Design review: a nanobody against single-stranded DNA-binding protein

The surface this nanobody covers on single-stranded DNA-binding protein takes in a helix, a neighbouring strand and the C-terminal tail of the chain shown. Every structure and outcome here comes from computational prediction, not from the bench.

Target: MSGSVNKVILVGNLGKDPEVRRGQSGAKIVSFSLATSDTWNDRVSGERRERTEWHRIVIFNDRLADLAESFLRKGRKVYLEGALQTRKWTGQDGTENYTTEVIVDRFRGELVLLDSRPEGETQF

Starting nanobody: QVQLQESGGGSVQPGGSLTLSCAASGYTSSIYRMGWFRQAPGKENEGVAAINFVYRRLTYADSVKGRFTISRDNAKDTVYLRMNSLKPEDTAIYYCASRDPKNAKSGEWNYWGQGTQVTVSS

Here is the predicted structure of the unmutated complex.
């Protein structure tokens, strides 16, 4: 079959509450920005350094979109799996632009909340 | 809207094993937690095991820890209760239940199956 892999795995925090919209079919689409950070000690100074990368996430998977709308909020930490997709769009000045997104499609993907908040494990 | 169907109940000798299944159908896309409850004759309904799909966390009653395992088949909207080292006190009607996000704060379970009998006789 295919001899390629397009899979993205991210663990990070939401930058703001998710946006929810409907596609042409009426299907729910959830999107948000996810921050991932690298931290290291500077080799010369020994000081701690941090670099943050922002990822645009779009969920087309019906089940995961419902869960995202219900449970995701600004600052929440998640694990997700999706695929890279670059779309082209034309700006108002006629300039062609490209946006790369991580897509959680209808047939595949994962979304798991990783917050450490207690859940009451002994309660039903 | 959501229907839950248990299966796998039956009679076994003490020390035996059974696996219960609970298949969810209907509008299942928002279910975030499923669990098993049981009611023995003359006793109140009690929680046995539950799985939270969002946090990927498991809950067990103390009386079944180490003997029972709850698991989920994501592809089929089905949860299982594998019951090992069964004892006569495990005899009960076992019920599957599910919870959606609107009940997350209240803790109420939205949907219930009809139950399946498990009998452990010596």
């Amino acid at each position: 079959m295919s001899g390629s892999v397009n899979k993205v795995i991210l663990v990070g925090n939401l930058g703001k509450d998710p946006e929810v919209r409907r596609g042409q079919s009426g299907a729910k689409i959830v999107s948000f920005s996810l921050a991932t950070s690298d931290t290291w000690n500077d080799r010369v100074s020994g000081e701690r350094r941090e670099r943050t990368e922002w990822h645009r996430i779009v969920i087309f998977n019906d089940r995961l979109a419902d869960l995202a709308e219900s449970f995701l909020r600004k600052g929440r930490k998640v694990y997700l799996e999706g695929a890279l997709q670059t779309r082209k769009w034309t700006g108002q000045d006629g300039t062609e632009n490209y946006t790369t997104e991580v897509i959680v499609d209808r047939f595949r993907g994962e979304l798991v909340l990783l917050d450490s908040r207690p859940e009451g494990e002994t309660q039903f | 809207q959501v229907q839950l169907q248990e299966s796998g109940g039956g009679s076994v000798q003490p020390g035996g094993s059974l696996t219960l299944s609970c298949a969810a159908s209907g509008y299942t896309s928002s279910i975030y937690r499923m669990g098993w409850f049981r009611q023995a004759p003359g006793k109140e309904n009690e929680g046995v095991a539950a799985i939270n799909f969002v946090y990927r966390r498991l809950t067990y009653a103390d009386s079944v820890k180490g003997r029972f395992t709850i698991s989920r088949d994501n592809a089929k909207d089905t949860v299982y209760l594998r019951m090992n080292s069964l004892k006569p006190e495990d005899t009960a009607i076992y019920y599957c239940a599910s919870r959606d996000p609107k009940n997350a704060k209240s803790g109420e379970w939205n949907y219930w199956g009809q139950g399946t009998q498990v009998t452990v006789s010596s």

Numbering runs sequentially along each chain, not by an antibody scheme. At the outset, the binder's CDR1 and CDR3 meet the target helix between Arg63 and Phe71, and CDR2 follows the strand from Glu110 to Leu113. The tail's Phe124 rests against binder Phe37, Ala50, Thr59 and Trp109. Each variant is built on and compared with the template, the best design so far.

Variant 1. Engineered into the template, S29Q is predicted to leave binding about the same. In CDR1, Gln29 keeps serine's hydrogen bond to target Asp66 and its packing on Arg63, and also reaches Asp62. Binder Thr59 loses a hydrogen bond to the tail's Glu121 backbone. Either polar side chain seems to suit this charged patch, and the template stays.

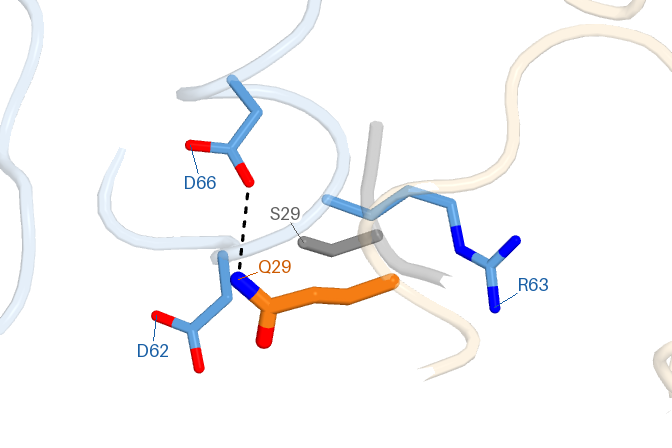
S29Q beside target Asp62, Arg63 and Asp66, with the old side chain gray, the new one orange and target residues blue. Throughout, dashed lines are the polar contacts of just the one model drawn; only those that persist from model to model count as bonds in the text.

Variant 2. In predicted binding, Y32Q is a large step backward. Tyr32 in CDR1 packs on target Phe71, whereas the glutamine variant finds no reliable pose. The likely cost is the aromatic ring, whose flat face a flexible amide cannot replace.

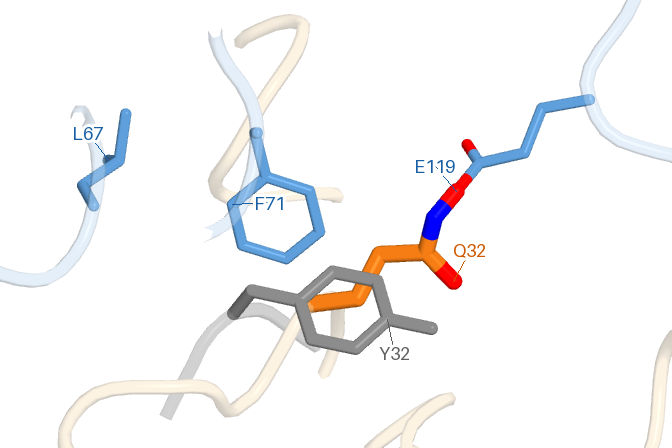
Y32Q with target Leu67, Phe71 and Glu119.

Variant 3. Owing to Y32R/R56Q, the modelled complex weakens sharply. Its pose is uncertain. The swaps remove both the ring that meets target Phe71 and the CDR2 arginine that forms a salt bridge with Glu110 and packs on Val112. Either loss could be responsible.

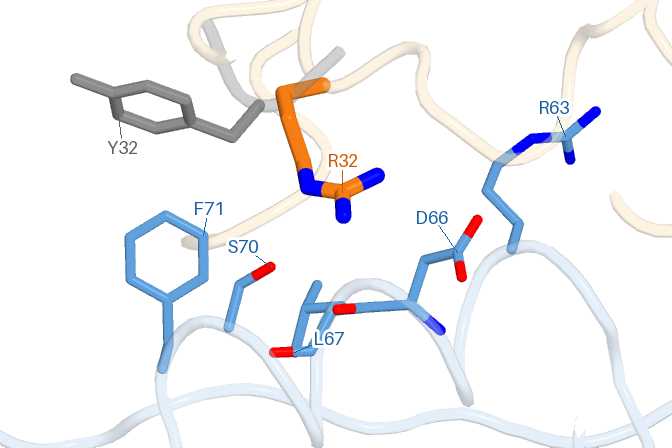
Y32R with target Arg63, Asp66, Leu67, Ser70 and Phe71.

Variant 4. Binding after S29T/N52G is predicted to be weaker, with no dependable pose. Threonine adds a branch where Ser29 meets target Arg63 and Asp66, while glycine removes the CDR2 side chain that hydrogen-bonds to Glu119. The two effects cannot be separated.

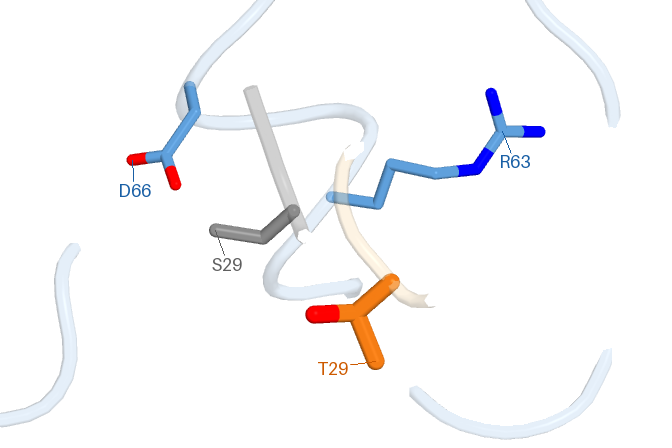
S29T with target Arg63 and Asp66.

Variant 5. The S29Q/V54A variant's predicted affinity rises above the template's. Gln29 now only grazes target Arg63. In CDR2, Ala54 gives up valine's contact with Phe71 but keeps the packing on Leu67 and Leu113 and the backbone hydrogen bond to Leu113. Binder Thr59 trades its Glu121 and Thr122 contacts for Gln123, to which the Tyr60 backbone also bonds. Since S29Q alone was neutral, the gain probably needs alanine, which may let the loop settle more easily against the strand. Both swaps enter the template.

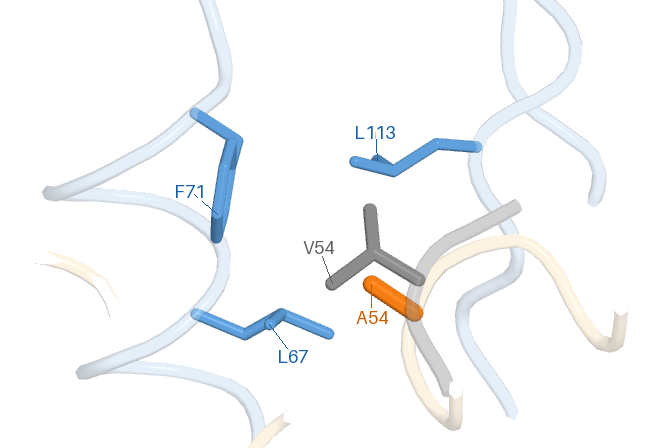
V54A with target Leu67, Phe71 and Leu113.

Variant 6. Within the binder, Y27F/Y32H decreases predicted affinity. In CDR1, Tyr27 only brushes target Asp66, and Phe27 makes no consistent contact. His32 retains Phe71 and adds Asp66 and Leu67, but lacks tyrosine's contact with Glu119. Binder Ala54 also picks up Phe71, and Tyr55 reaches Arg117. These additions do not explain the decline; the smaller, more polar ring may fit less well, but neither swap is tested alone.

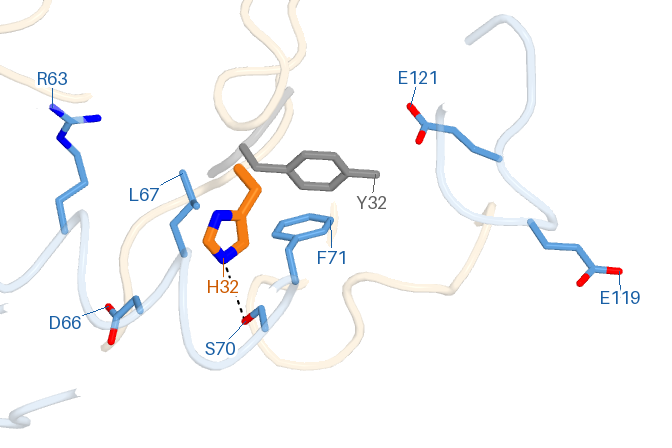
Y32H with target Asp66, Leu67, Phe71 and Glu119 among the surrounding residues.

Variant 7. Introduced into the template, Y32Q/R99Y is expected to loosen binding greatly. No convincing pose emerges. Tyr32 had packed on target Phe71 and Glu119, while Arg99 in CDR3 only skimmed Phe124. Y32Q was already very costly alone, so this says little about Tyr99.

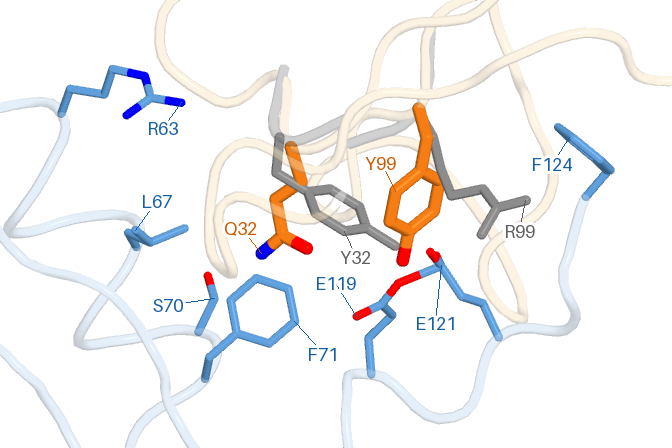
Y32Q/R99Y laid onto the earlier design's pose, near target Phe71, Glu119 and Phe124.

Variant 8. For modelled binding, T59P/R99Y is a major setback, and the pose is unresolved. Thr59 in CDR2 had packed on target Gln123 and Phe124. Proline removes a backbone NH and could distort this support for the tail, though the bulky, uncharged Tyr99 may also contribute.

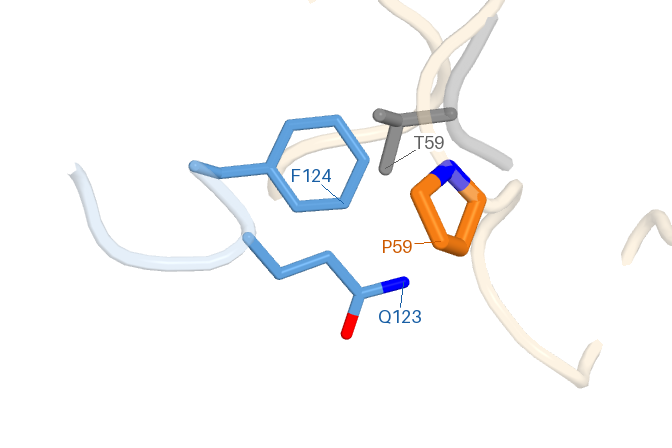
T59P laid onto the earlier design's pose, beside target Gln123 and Phe124.

Variant 9. With Y55D, the computed complex becomes much weaker and has no trustworthy pose. Tyr55 in CDR2 packs on target Leu113 and Pro118. Aspartate is short and charged, so it probably cannot cover these nonpolar surfaces and is costly to bury against them.

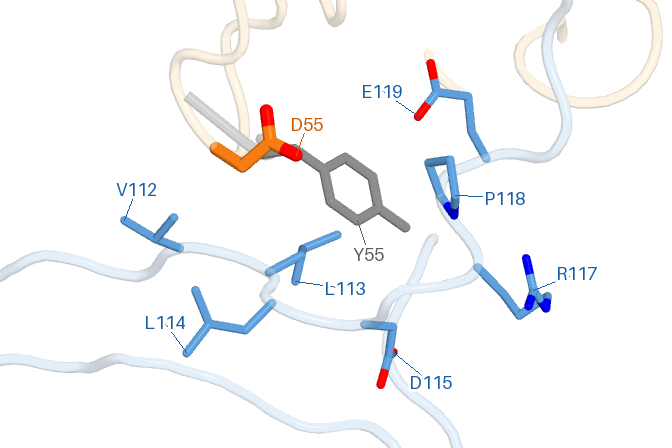
Y55D laid onto the earlier design's pose, near target Leu113, Asp115, Arg117 and Pro118.

Variant 10. Binding after F53I/A54L is predicted to be far weaker, leaving the pose in doubt. Phe53 in CDR2 makes only glancing contact with target Arg63, while Ala54 sits against Leu67 and bonds to the Leu113 backbone. Leucine may crowd that junction, consistent with the earlier move from valine to alanine, but the loss of the Phe53 ring could matter too.

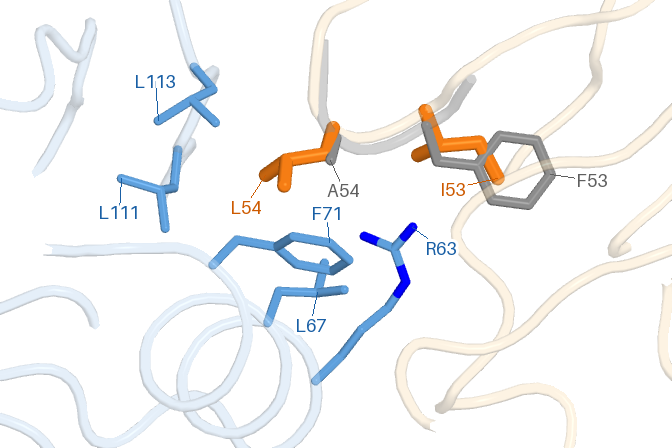
F53I/A54L with target Arg63, Leu67, Phe71 and Leu113.

Variant 11. The N52R variant's affinity is expected to fall below the template's. Asparagine's hydrogen bond to target Glu119 gives way to one with the Thr122 backbone, and Arg52 packs against Arg117, a like charge that binder Arg57 now also approaches. Binder Arg33 moves its hydrogen bond from Gln123 to Phe124, and Phe37 loses Phe124. Charge repulsion and a disturbed tail are plausible causes.

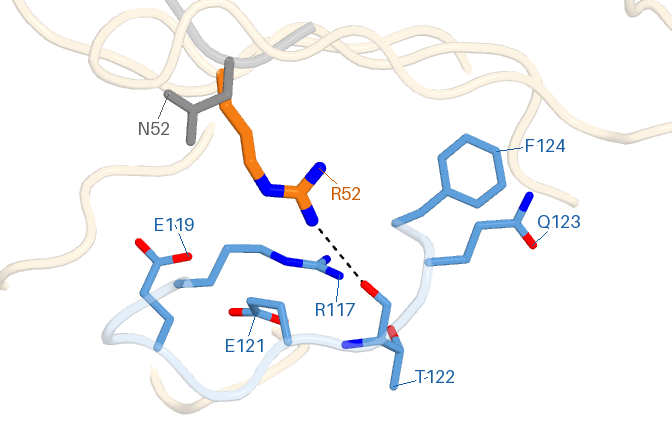
N52R with target Arg117, Glu119, Thr122 and Phe124.

Variant 12. The P101T swap in CDR3 increases predicted affinity. Proline packs on target Ser70 and Phe71, whereas threonine packs on Ser70 and Leu67. Binder Thr59 and Tyr60 let go of Gln123. The contacts alone do not explain the gain, though a less constrained loop may fit the helix better. Thr101 is carried forward.

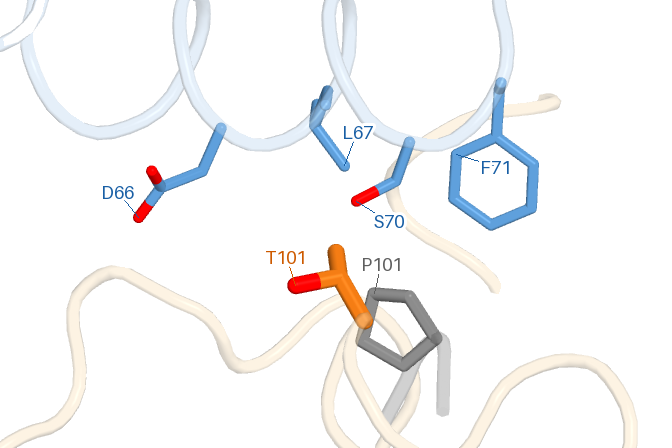
P101T with target Asp66, Leu67, Ser70 and Phe71.

Variant 13. Placed in the template, R57P loosens modelled binding severely. Arg57 in CDR2 hydrogen-bonds to the backbone of target Asp115; proline cannot, and rests on Ser116. The pose shifts: binder Thr28 and Ile31 lose their backbone hydrogen bonds to Arg63, and Ala54 stops packing on Leu113. New contacts from binder Arg33 to Thr122 and from Tyr55 to Glu121 apparently do not make up for this.

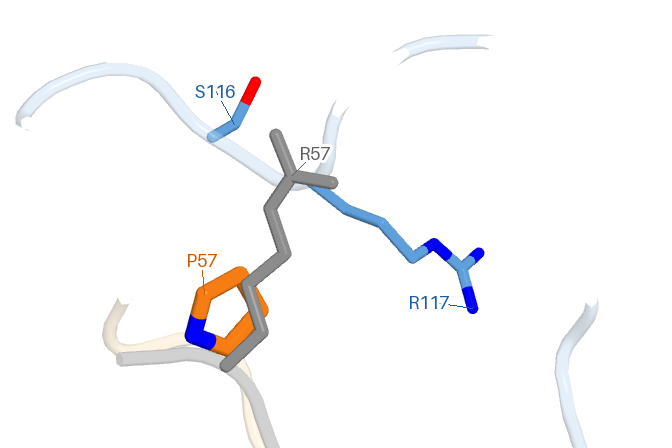
R57P near target Ser116 and Arg117, with the old binder laid onto the new pose.

Variant 14. In predicted binding, N52L falls far behind the template. Asn52 hydrogen-bonds to target Glu121 in this template, while leucine packs on Pro118 instead. Binder Thr101 loses Ser70, although Arg33 and Tyr60 gain hydrogen bonds to the tail and Arg99 forms a salt bridge with Glu121. Together with the glycine and arginine variants, this suggests that position 52 needs a compact polar partner for the tail's glutamates.

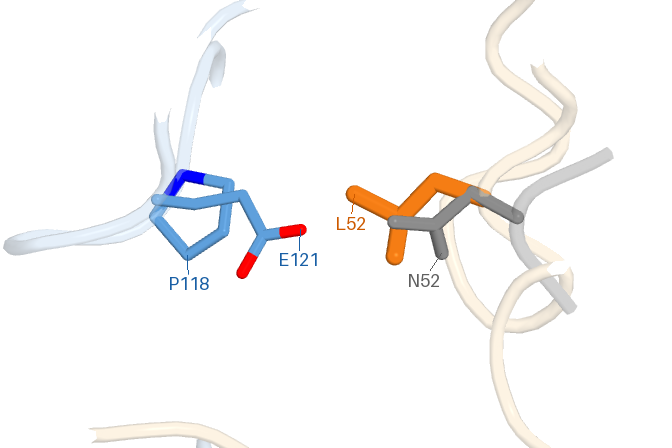
N52L with target Pro118 and Glu121.

Variant 15. Owing to Y55R, the predicted complex weakens greatly, with no credible pose. Tyr55 had packed on target Leu113. Arginine is long but offers no aromatic ring, and may be repelled by nearby Arg117. Both charges have now fared poorly here, which points to a need for nonpolar surface.

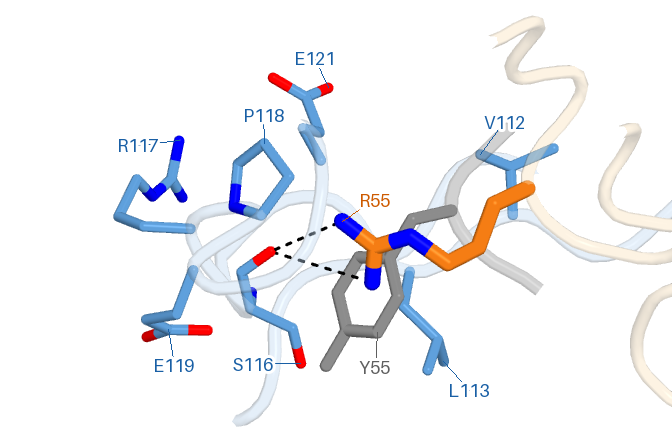
Y55R with target Leu113, Arg117, Pro118 and Glu121.

Variant 16. Binding after Y55W is predicted to be stronger. Tryptophan keeps tyrosine's contact with target Leu113, extends to Phe71, Arg117 and Pro118, and hydrogen-bonds to the Asp115 backbone. Binder Tyr32 and Arg33 gain contacts with Glu121, while Ile31 loses its hydrogen bond to Arg63 and Ala54 its packing on Leu113. The larger ring probably helps by bridging helix, strand and tail. Trp55 joins the template.

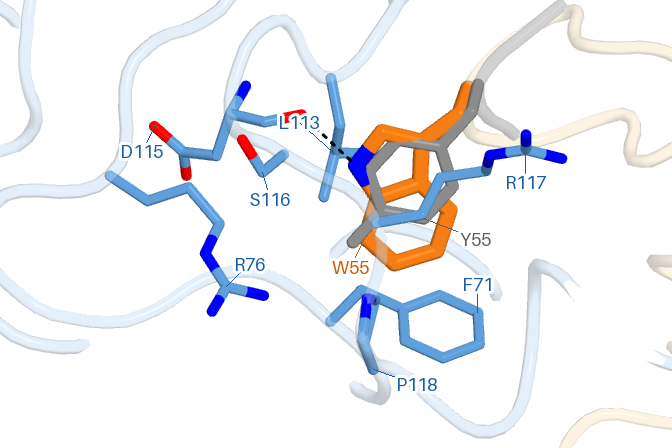
Y55W with target Phe71, Leu113, Asp115, Arg117 and Pro118.

The best design overall carries S29Q/V54A/Y55W/P101T. Its predicted binding is far better than the starting nanobody's, and its interface is modelled with confidence.

Final nanobody: QVQLQESGGGSVQPGGSLTLSCAASGYTQSIYRMGWFRQAPGKENEGVAAINFAWRRLTYADSVKGRFTISRDNAKDTVYLRMNSLKPEDTAIYYCASRDTKNAKSGEWNYWGQGTQVTVSS

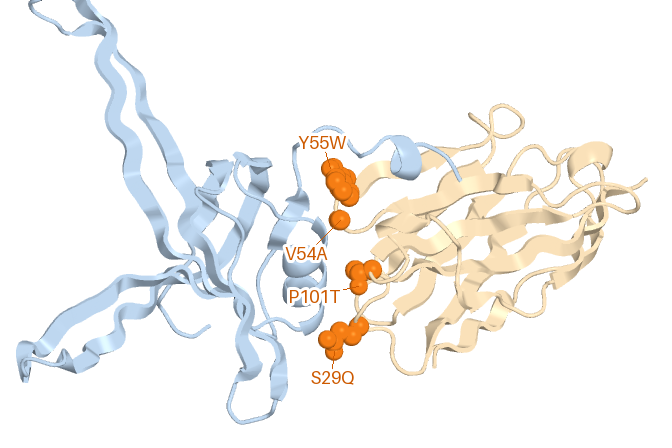
The final complex, with the target pale blue, the binder pale orange and side chains that differ from the start as orange spheres.

The predictions favor a binder that covers the target's nonpolar patch at Leu67, Phe71 and Leu113 with aromatic rings: tyrosine at binder position 32 and tryptophan at 55. Position 54 appears best kept small, with its backbone bonded to Leu113, and threonine is preferred to proline at 101, against the helix.

Around that core, the models favor polar partners. Binder Asn52, Arg33 and Arg99 engage target Glu121, Arg56 pairs with Glu110, and Thr28, Gln29 and Ser30 meet Arg63 and Asp66, with serine and glutamine about equal at 29. Binder Phe37, Ala50, Thr59 and Trp109 hold Phe124, although none of these is varied alone.

The swaps to avoid, on these predictions, are glutamine at 32, either charge at 55, arginine or leucine at 52, and proline at 57. Other replacements at 32, leucine at 54 and proline at 59 are also suspect, but appear only in paired swaps.